Mutating a nanobody against phage repressor CI

How does a binder grip a helical surface rich in alanine and dotted with charges? Small nonpolar side chains offer little to hold and leave backbone within reach, while charged groups need either a partner or water. This is the problem posed by a site on repressor protein CI, from an unclassified Caudoviricetes phage.

Target sequence: MAKTELPNEIKTTGDRIRVARVNAGMSQIALAKAAGTSQDRISSIETGRNVPTVAVLSRIADALGVQISNLI

Starting nanobody: QVQLQESGGGLVQAGGSLRLSCAASGTTVSIHTMGWYRQAPGKERELVAGITRRGSTFYADSVKGRFTISRDNAKNTVYLQMNSLKPEDTAVYYCAVVVGGRYSVLDVRLYWGQGTQVTVSS

Folding the sequences together gives this model.
């Protein structure tokens, strides 16, 4: 099927951010603005190409209404 | 049950101001990320402004400097002050709240209000 890189399983911090963002109805651009970063940075964090700093991760969790522990 | 009720929309001349209100029930605005979105005819709903759980605000580039989101916890209400309005701001404006997420990202949910029409005439 077309979603082999995005299975029903949630495995990474990036996967957890993407799920929370979609469920919160936010685009990557909107989340980037809320977290004080760029859309490209959000995209790379979600795909696992970039590891967020604790500060960025904290702002992401705050914007998405989750605890930081739910993202790790 | 979460319910959001928008008010304050209407017809206004370009350059004018409006203040939208979003009264919440079934949830507490002070502990949730809240936002305003808008949808113009034939376009997708887009973020206008948001306020995070901890009170940080963020805005779409098209409204930054003209719109201000704020929250009144005592009234359980979120506001959008819209100044220097332009015809391109014409849209239905929706209040939204992000709830859930205490234990899992799968529990995160978004609730919408019914929307309020803003029409900016030239």
């Amino acid at each position: 099927m077309a979603k082999t890189e995005l299975p029903n399983e949630i495995k990474t911090t990036g996967d957890r951010i993407r799920v929370a963002r979609v469920n919160a109805g936010m685009s990557q651009i909107a989340l980037a603005k809320a977290a004080g970063t760029s859309q490209d940075r959000i995209s790379s964090i979600e795909t696992g190409r970039n590891v967020p700093t604790v500060a960025v991760l904290s702002r992401i969790a705050d914007a998405l209404g989750v605890q930081i522990s739910n993202l790790i | 049950q979460v319910q959001l009720q928008e008010s304050g929309g209407g017809l206004v001349q370009a350059g004018g101001s409006l203040r939208l209100s979003c009264a919440a029930s079934g949830t507490t605005v002070s502990i949730h990320t809240m936002g305003w979105y808008r949808q113009a005819p034939g376009k997708e709903r887009e973020l206008v402004a948001g306020i995070t759980r901890r009170g940080s605000t963020f805005y779409a580039d098209s409204v930054k400097g003209r719109f201000t989101i704020s929250r009144d916890n005592a009234k359980n209400t979120v506001y959008l002050q819209m100044n220097s309005l332009k015809p391109e701001d014409t849209a239905v404006y929706y209040c939204a709240v992000v709830v859930g997420g205490r234990y899992s990202v799968l529990d995160v949910r978004l609730y919408w209000g019914q929307g309020t029409q803003v029409t900016v005439s030239s």

All structures and outcomes here come from computational predictions, evaluated at the interface, and none is measured. Numbering is sequential along each chain, without an antibody scheme. Mutations are always in the nanobody, and each mutant is built on the running best and compared with it.

1. The T52D/F58Y mutant's predicted binding falls far below that of the starting design, which remains the running best. In CDR2, T52 hydrogen-bonds to the target's D62, and F58 packs against the target's M26, K33 and A34. The mutant yields no reliable pose. Placing one carboxylate beside another plausibly causes repulsion, though the new tyrosine hydroxyl may also contribute.

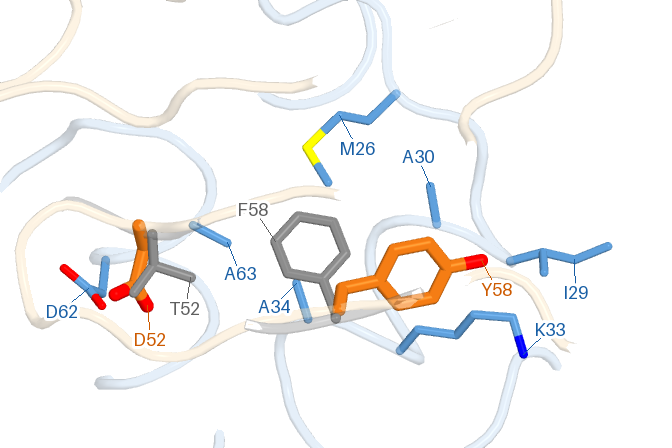
T52D and F58Y overlaid on the earlier pose near target M26, K33, A34 and D62, with old side chains gray, new ones orange and target residues blue. The close-ups each come from a single predicted structure, whose polar contacts are dashed; some don't hold up in repeat predictions, and the text doesn't count them.

2. Consider V105G with L110N, which together are predicted to worsen binding greatly. In CDR3, V105 rests on the target's R16, V19 and A20, and L110 covers its A24. Glycine removes one nonpolar side chain and asparagine makes the other polar, which may explain why the mutant cannot be placed with confidence.

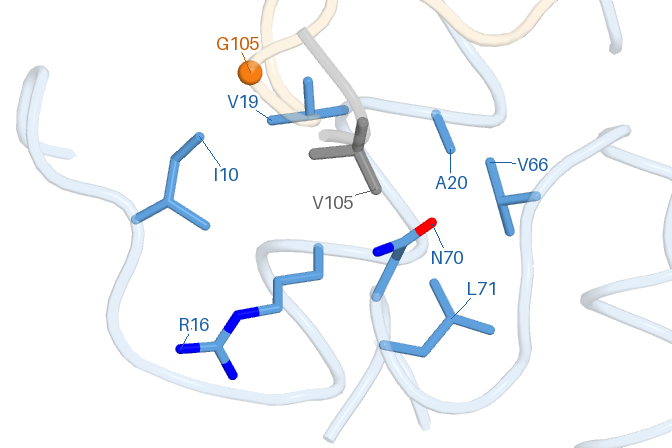
V105G overlaid on the earlier pose near target R16, V19 and A20.

3. The mutation S56I is classified as affinity-enhancing in the model. The CDR2 serine has no lasting contact, whereas isoleucine grazes the target's A34, R59 and D62. The nanobody's R53 and R54 also gain hydrogen bonds to target backbone, so the larger side chain may help seat the whole loop. This mutant becomes the running best.

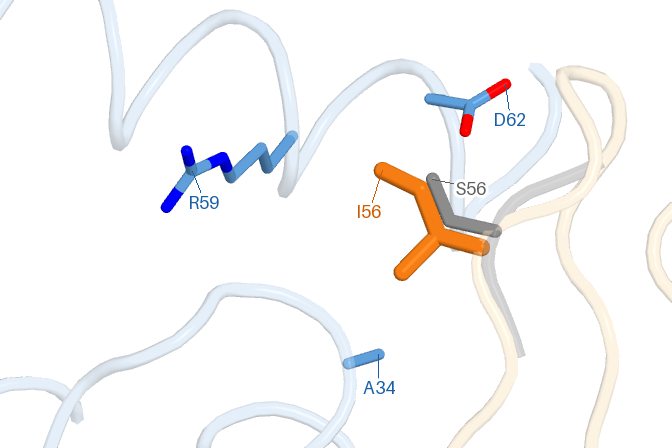
S56I with target A34, R59 and D62.

4. The G101R/L106V mutant's computed binding greatly underperforms the running best. In CDR3, G101 shares a backbone hydrogen bond with the target's G65, but arginine only brushes the target's N70. Position 106 trades packing on target I10 for a backbone hydrogen bond to target N23, and the bonds just gained in CDR2 disappear. A long side chain at 101 may prevent close approach, although the pair hides each mutation's share.

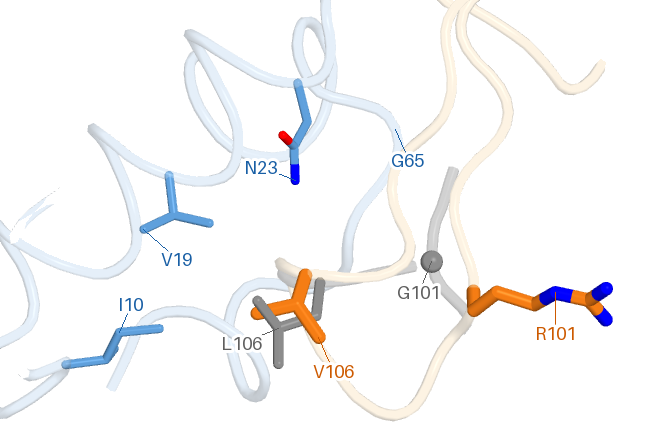
G101R and L106V with target I10, V19, N23 and G65.

5. Consider V108L, which sharply worsens predicted binding. This CDR3 valine packs on the target's N23 and A24. Leucine keeps N23 but leaves A24 for the target's A20 and V66, while the nanobody's R53 loses backbone contacts over in CDR2. One extra carbon seems enough to shift the fit, so more hydrophobic bulk is no guarantee of better packing.

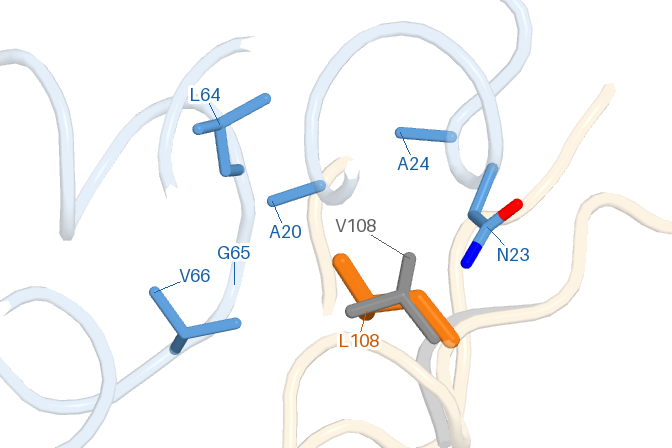
V108L with target A20, N23, A24 and V66.

6. For R53Y, the predicted classification is affinity-reducing. The CDR2 arginine forms a salt bridge with the target's D62 and hydrogen-bonds to nearby backbone. Tyrosine merely packs on D62, and the nanobody's R54 and G101 each lose a bond to target backbone. The bulky ring may fit poorly here while replacing none of the polar contacts.

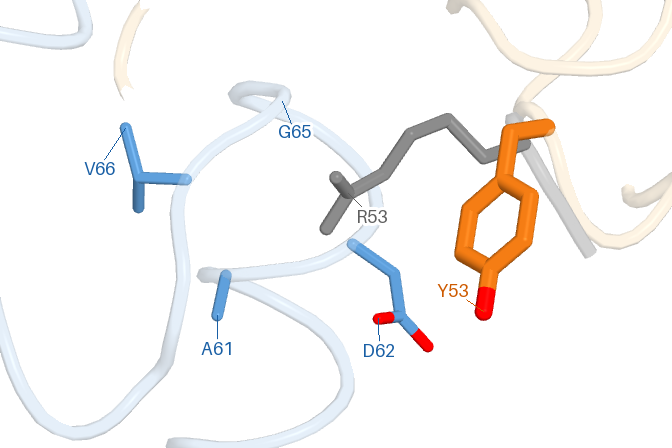
R53Y with target A61, D62, G65 and V66.

7. The Y59P/V99G mutant's modelled binding outperforms the running best, and both mutations carry forward. In CDR2, Y59 only skims the target's K33, whereas proline hydrogen-bonds to it through the backbone. CDR3 position 99 makes no sustained contact either way. Framework Y37 gains a bond to the backbone of target A24, and I56 and F58 gain packing, while T33, L47 and T52 give up contacts. Altered loop flexibility may let the nanobody settle differently.

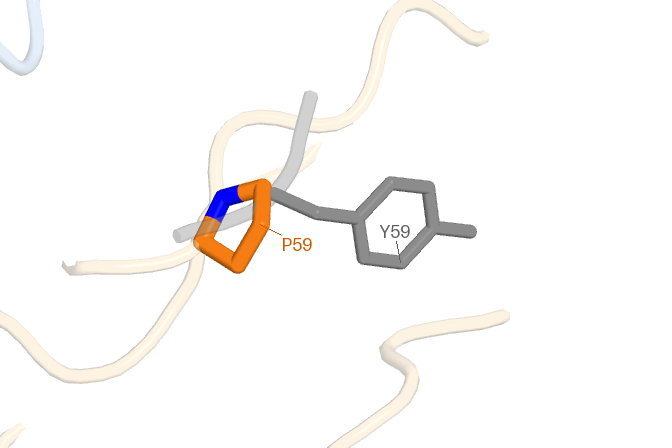
Y59P, with no target residue close enough to draw.

8. Consider R53P with L106T, which together improve predicted binding and give a new running best. Proline gives up the salt bridge and only grazes the target's D62. Threonine exchanges packing on target I10 for a backbone hydrogen bond to target N23, and the nanobody's Y37 adds a bond to the backbone of target G25. The salt bridge is apparently dispensable in this setting, though neither mutation can take sole credit.

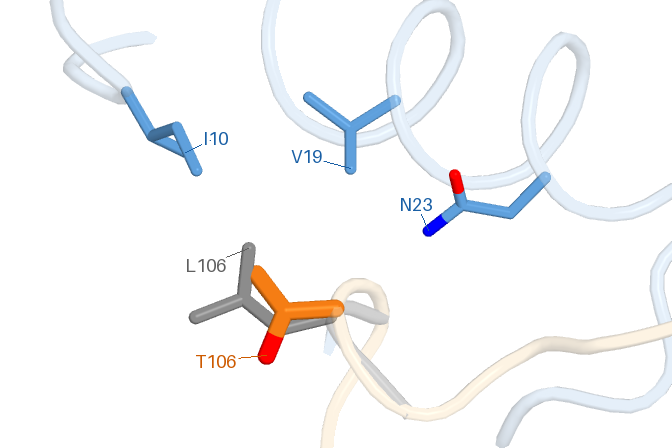
L106T with target I10, V19 and N23.

9. The model classes R109K as affinity-neutral, leaving the running best in place. Arginine and lysine both make only glancing contact from CDR3 with the target's N23. Keeping the charge at such a peripheral position probably gives the interface little to respond to.

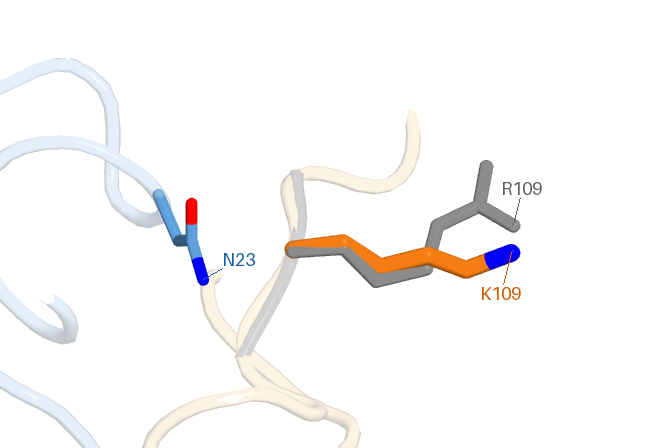
R109K with target N23.

10. The P53A mutant's predicted binding parallels the running best, so proline stays. Either residue just reaches the target's D62, and small gains at the nanobody's R54 and R102 bring no clear benefit. Proline's ring seems unnecessary, since another compact side chain does about as well.

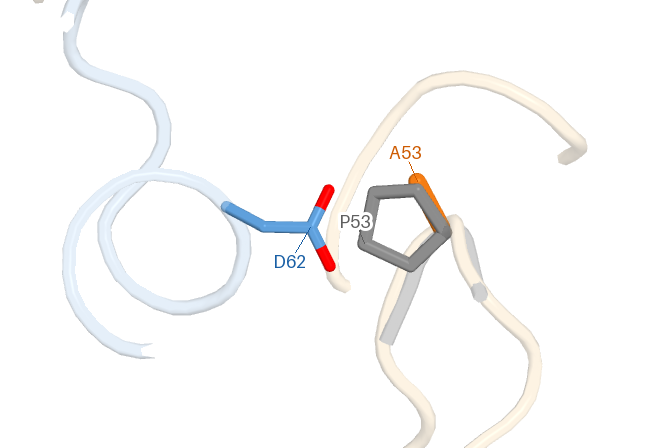
P53A with target D62.

11. Consider G101Q with L110Q, a pair expected to weaken binding severely. G101 lies lightly against the target's loop from G65 to Q67, and glutamine loses that contact. At 110, packing on target A24 fades to a light touch, and the nanobody's Y37 loses its bond to target G25. Added bulk at 101, added polarity at 110, or both could be responsible.

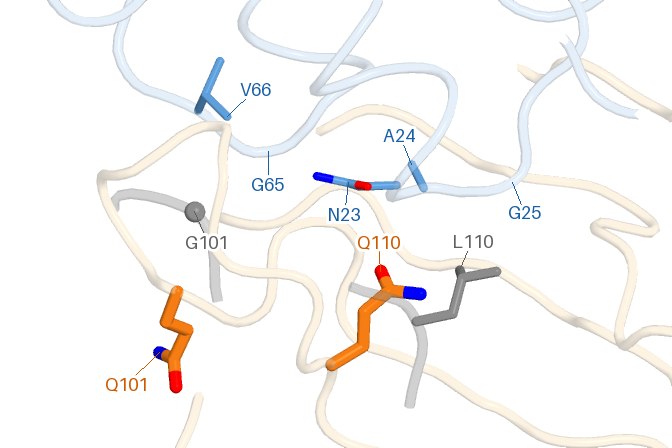
G101Q and L110Q with target N23, A24, G65 and V66.

12. G101R with Y103T is classified as strongly affinity-reducing in the prediction. At CDR3 position 103, threonine preserves tyrosine's backbone hydrogen bond to the target's N70, but arginine at 101 finds no stable partner. The nanobody's V98 also moves from target A24 to M26. Suspicion falls on replacing the glycine, though the missing aromatic ring may matter too.

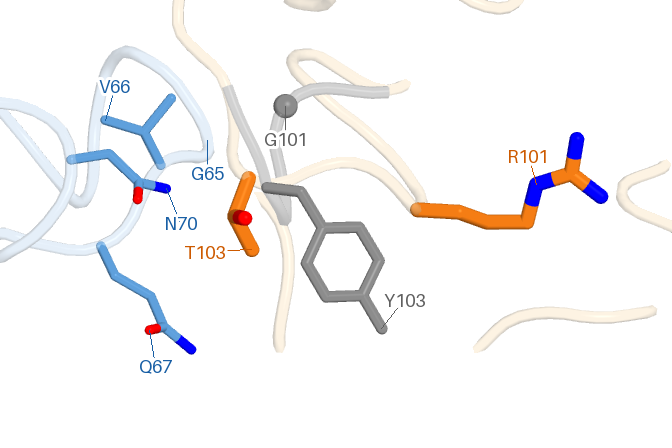
G101R and Y103T with target G65, V66, Q67 and N70.

13. The T106L/L110T mutant's computed binding underperforms the running best. Restoring leucine at 106 removes the backbone hydrogen bond to the target's N23. T110 bonds to the backbone of target N23 and A24 in place of packing on A24, while the nanobody's Y37 loses its own bond to that alanine. The new hydrogen bonds apparently fail to repay what is lost.

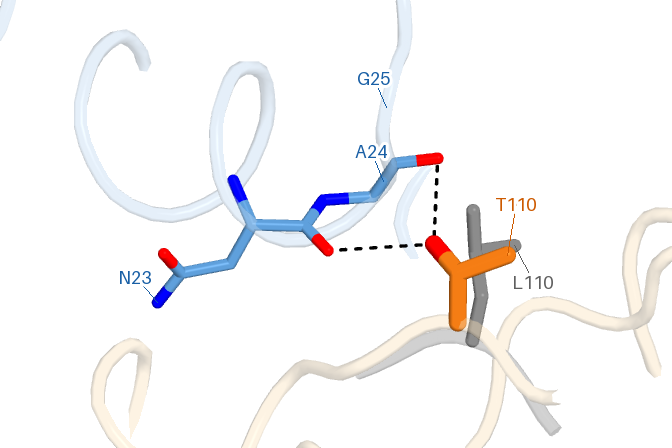
L110T with target N23, A24 and G25.

14. Consider F58Y with Y103F, which are predicted to worsen binding drastically. F58 nestles among the target's M26, A30, K33 and A34, and the mutant has no trustworthy pose. Because Y103 bonds to target N70 through its backbone, removing its hydroxyl looks the milder change. Burying a new hydroxyl at 58 is the likelier, though unproven, cause.

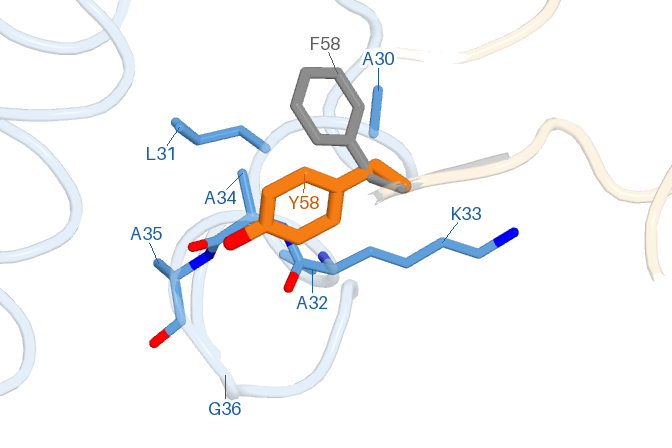
F58Y overlaid on the earlier pose near target A30, K33 and A34.

15. G101D alone earns a predicted classification of affinity-reducing. Aspartate loses glycine's light contacts with the target's G65, V66, Q67 and N70 and forms no lasting replacement. With the position isolated, and arginine and glutamine also appearing in poorer mutants, the simplest inference is that a side chain here keeps CDR3 from lying close to the target.

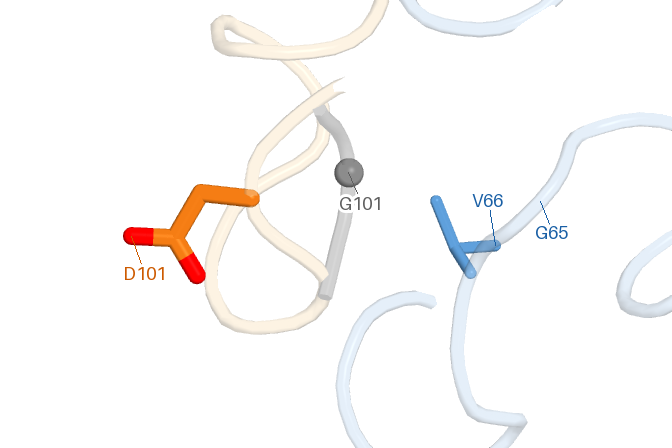
G101D with target G65 and V66.

16. The F58V/L110E mutant's modelled binding falls far short of the running best, with no dependable pose. Valine probably cannot span the target patch that phenylalanine covers, from M26 to A34. Glutamate, meanwhile, would put a charge against the target's nonpolar A24. Either could be costly.

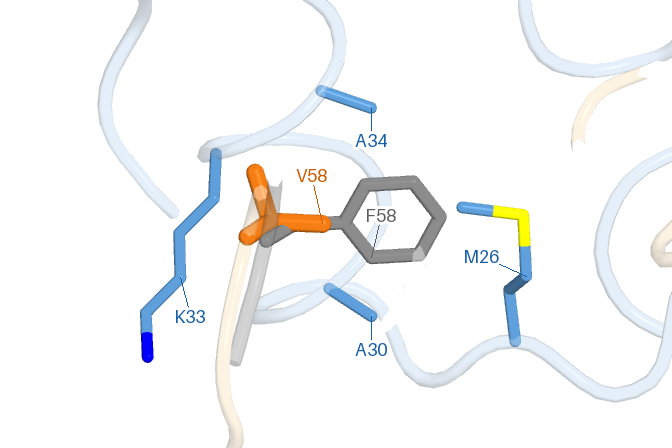
F58V overlaid on the earlier pose near target M26, A30, K33 and A34.

17. Consider P53R with P59Y, two reversions that together worsen predicted binding. Arginine packs on the target's D62 without recovering its salt bridge, and the nanobody's Y37 loses its bond to target G25. Tyrosine keeps the backbone bond to target K33, so that bond does not require proline. Compact residues may suit CDR2 better, but the contacts do not say which reversion matters.

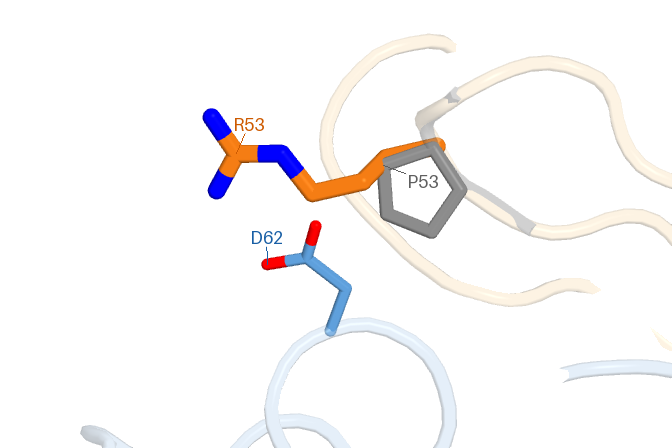
P53R with target D62.

18. F58I with G101T is classified as strongly affinity-reducing by the model, and no convincing pose emerges. Isoleucine stays nonpolar but lacks the flat ring that lies across the target's M26, A30, K33 and A34. Threonine adds a branched side chain beside the target's G65 loop. Both may spoil a close fit.

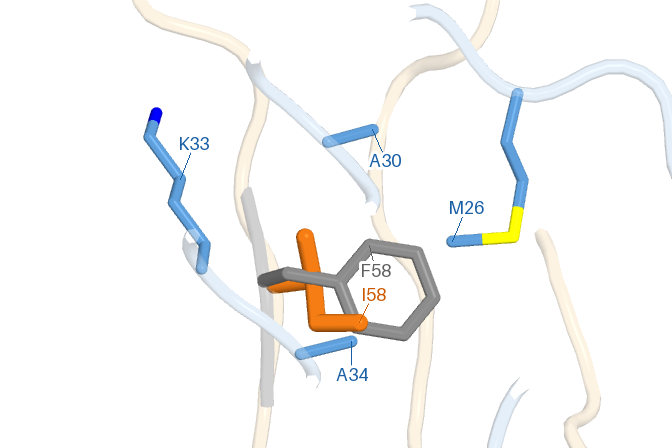
F58I overlaid on the earlier pose near target M26, A30, K33 and A34.

The best design overall is mutant 8, carrying R53P, S56I, Y59P, V99G and L106T. It has a confidently modelled interface and is predicted to bind far better than the start.

Final nanobody: QVQLQESGGGLVQAGGSLRLSCAASGTTVSIHTMGWYRQAPGKERELVAGITPRGITFPADSVKGRFTISRDNAKNTVYLQMNSLKPEDTAVYYCAVVGGGRYSVTDVRLYWGQGTQVTVSS

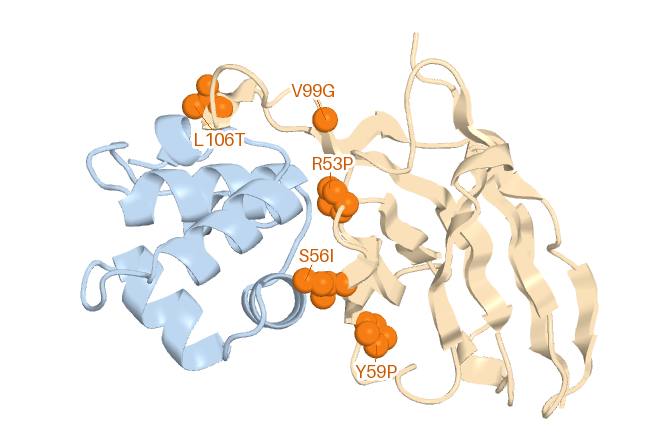
The final complex, with the target pale blue, the nanobody pale orange and side chains that differ from the start as orange spheres.

For this target, the predictions favor closely fitted nonpolar side chains. In CDR2, that means F58 across the target's M26, A30, K33 and A34, with I56 beside it. In CDR3, V98, V105, V108 and L110 cover the target's surface around A20 and A24. The evidence for F58, V105 and L110 comes from paired mutations, and V98 is untested.

Around this packing, hydrogen bonds often involve backbone: the nanobody's Y37 reaches target A24 and G25, P59 reaches K33, V105 and T106 reach N23, and R102 and Y103 reach N70. The nanobody's R54 and D61, never mutated, form salt bridges with target D62 and K33, respectively.

The predictions also favor glycine at 101 and a compact residue at 53, and tolerate arginine or lysine at 109. They argue against enlarging V108 and, less directly, against replacing F58, shrinking V105, making 110 polar or placing an acid at 52 beside the target's D62.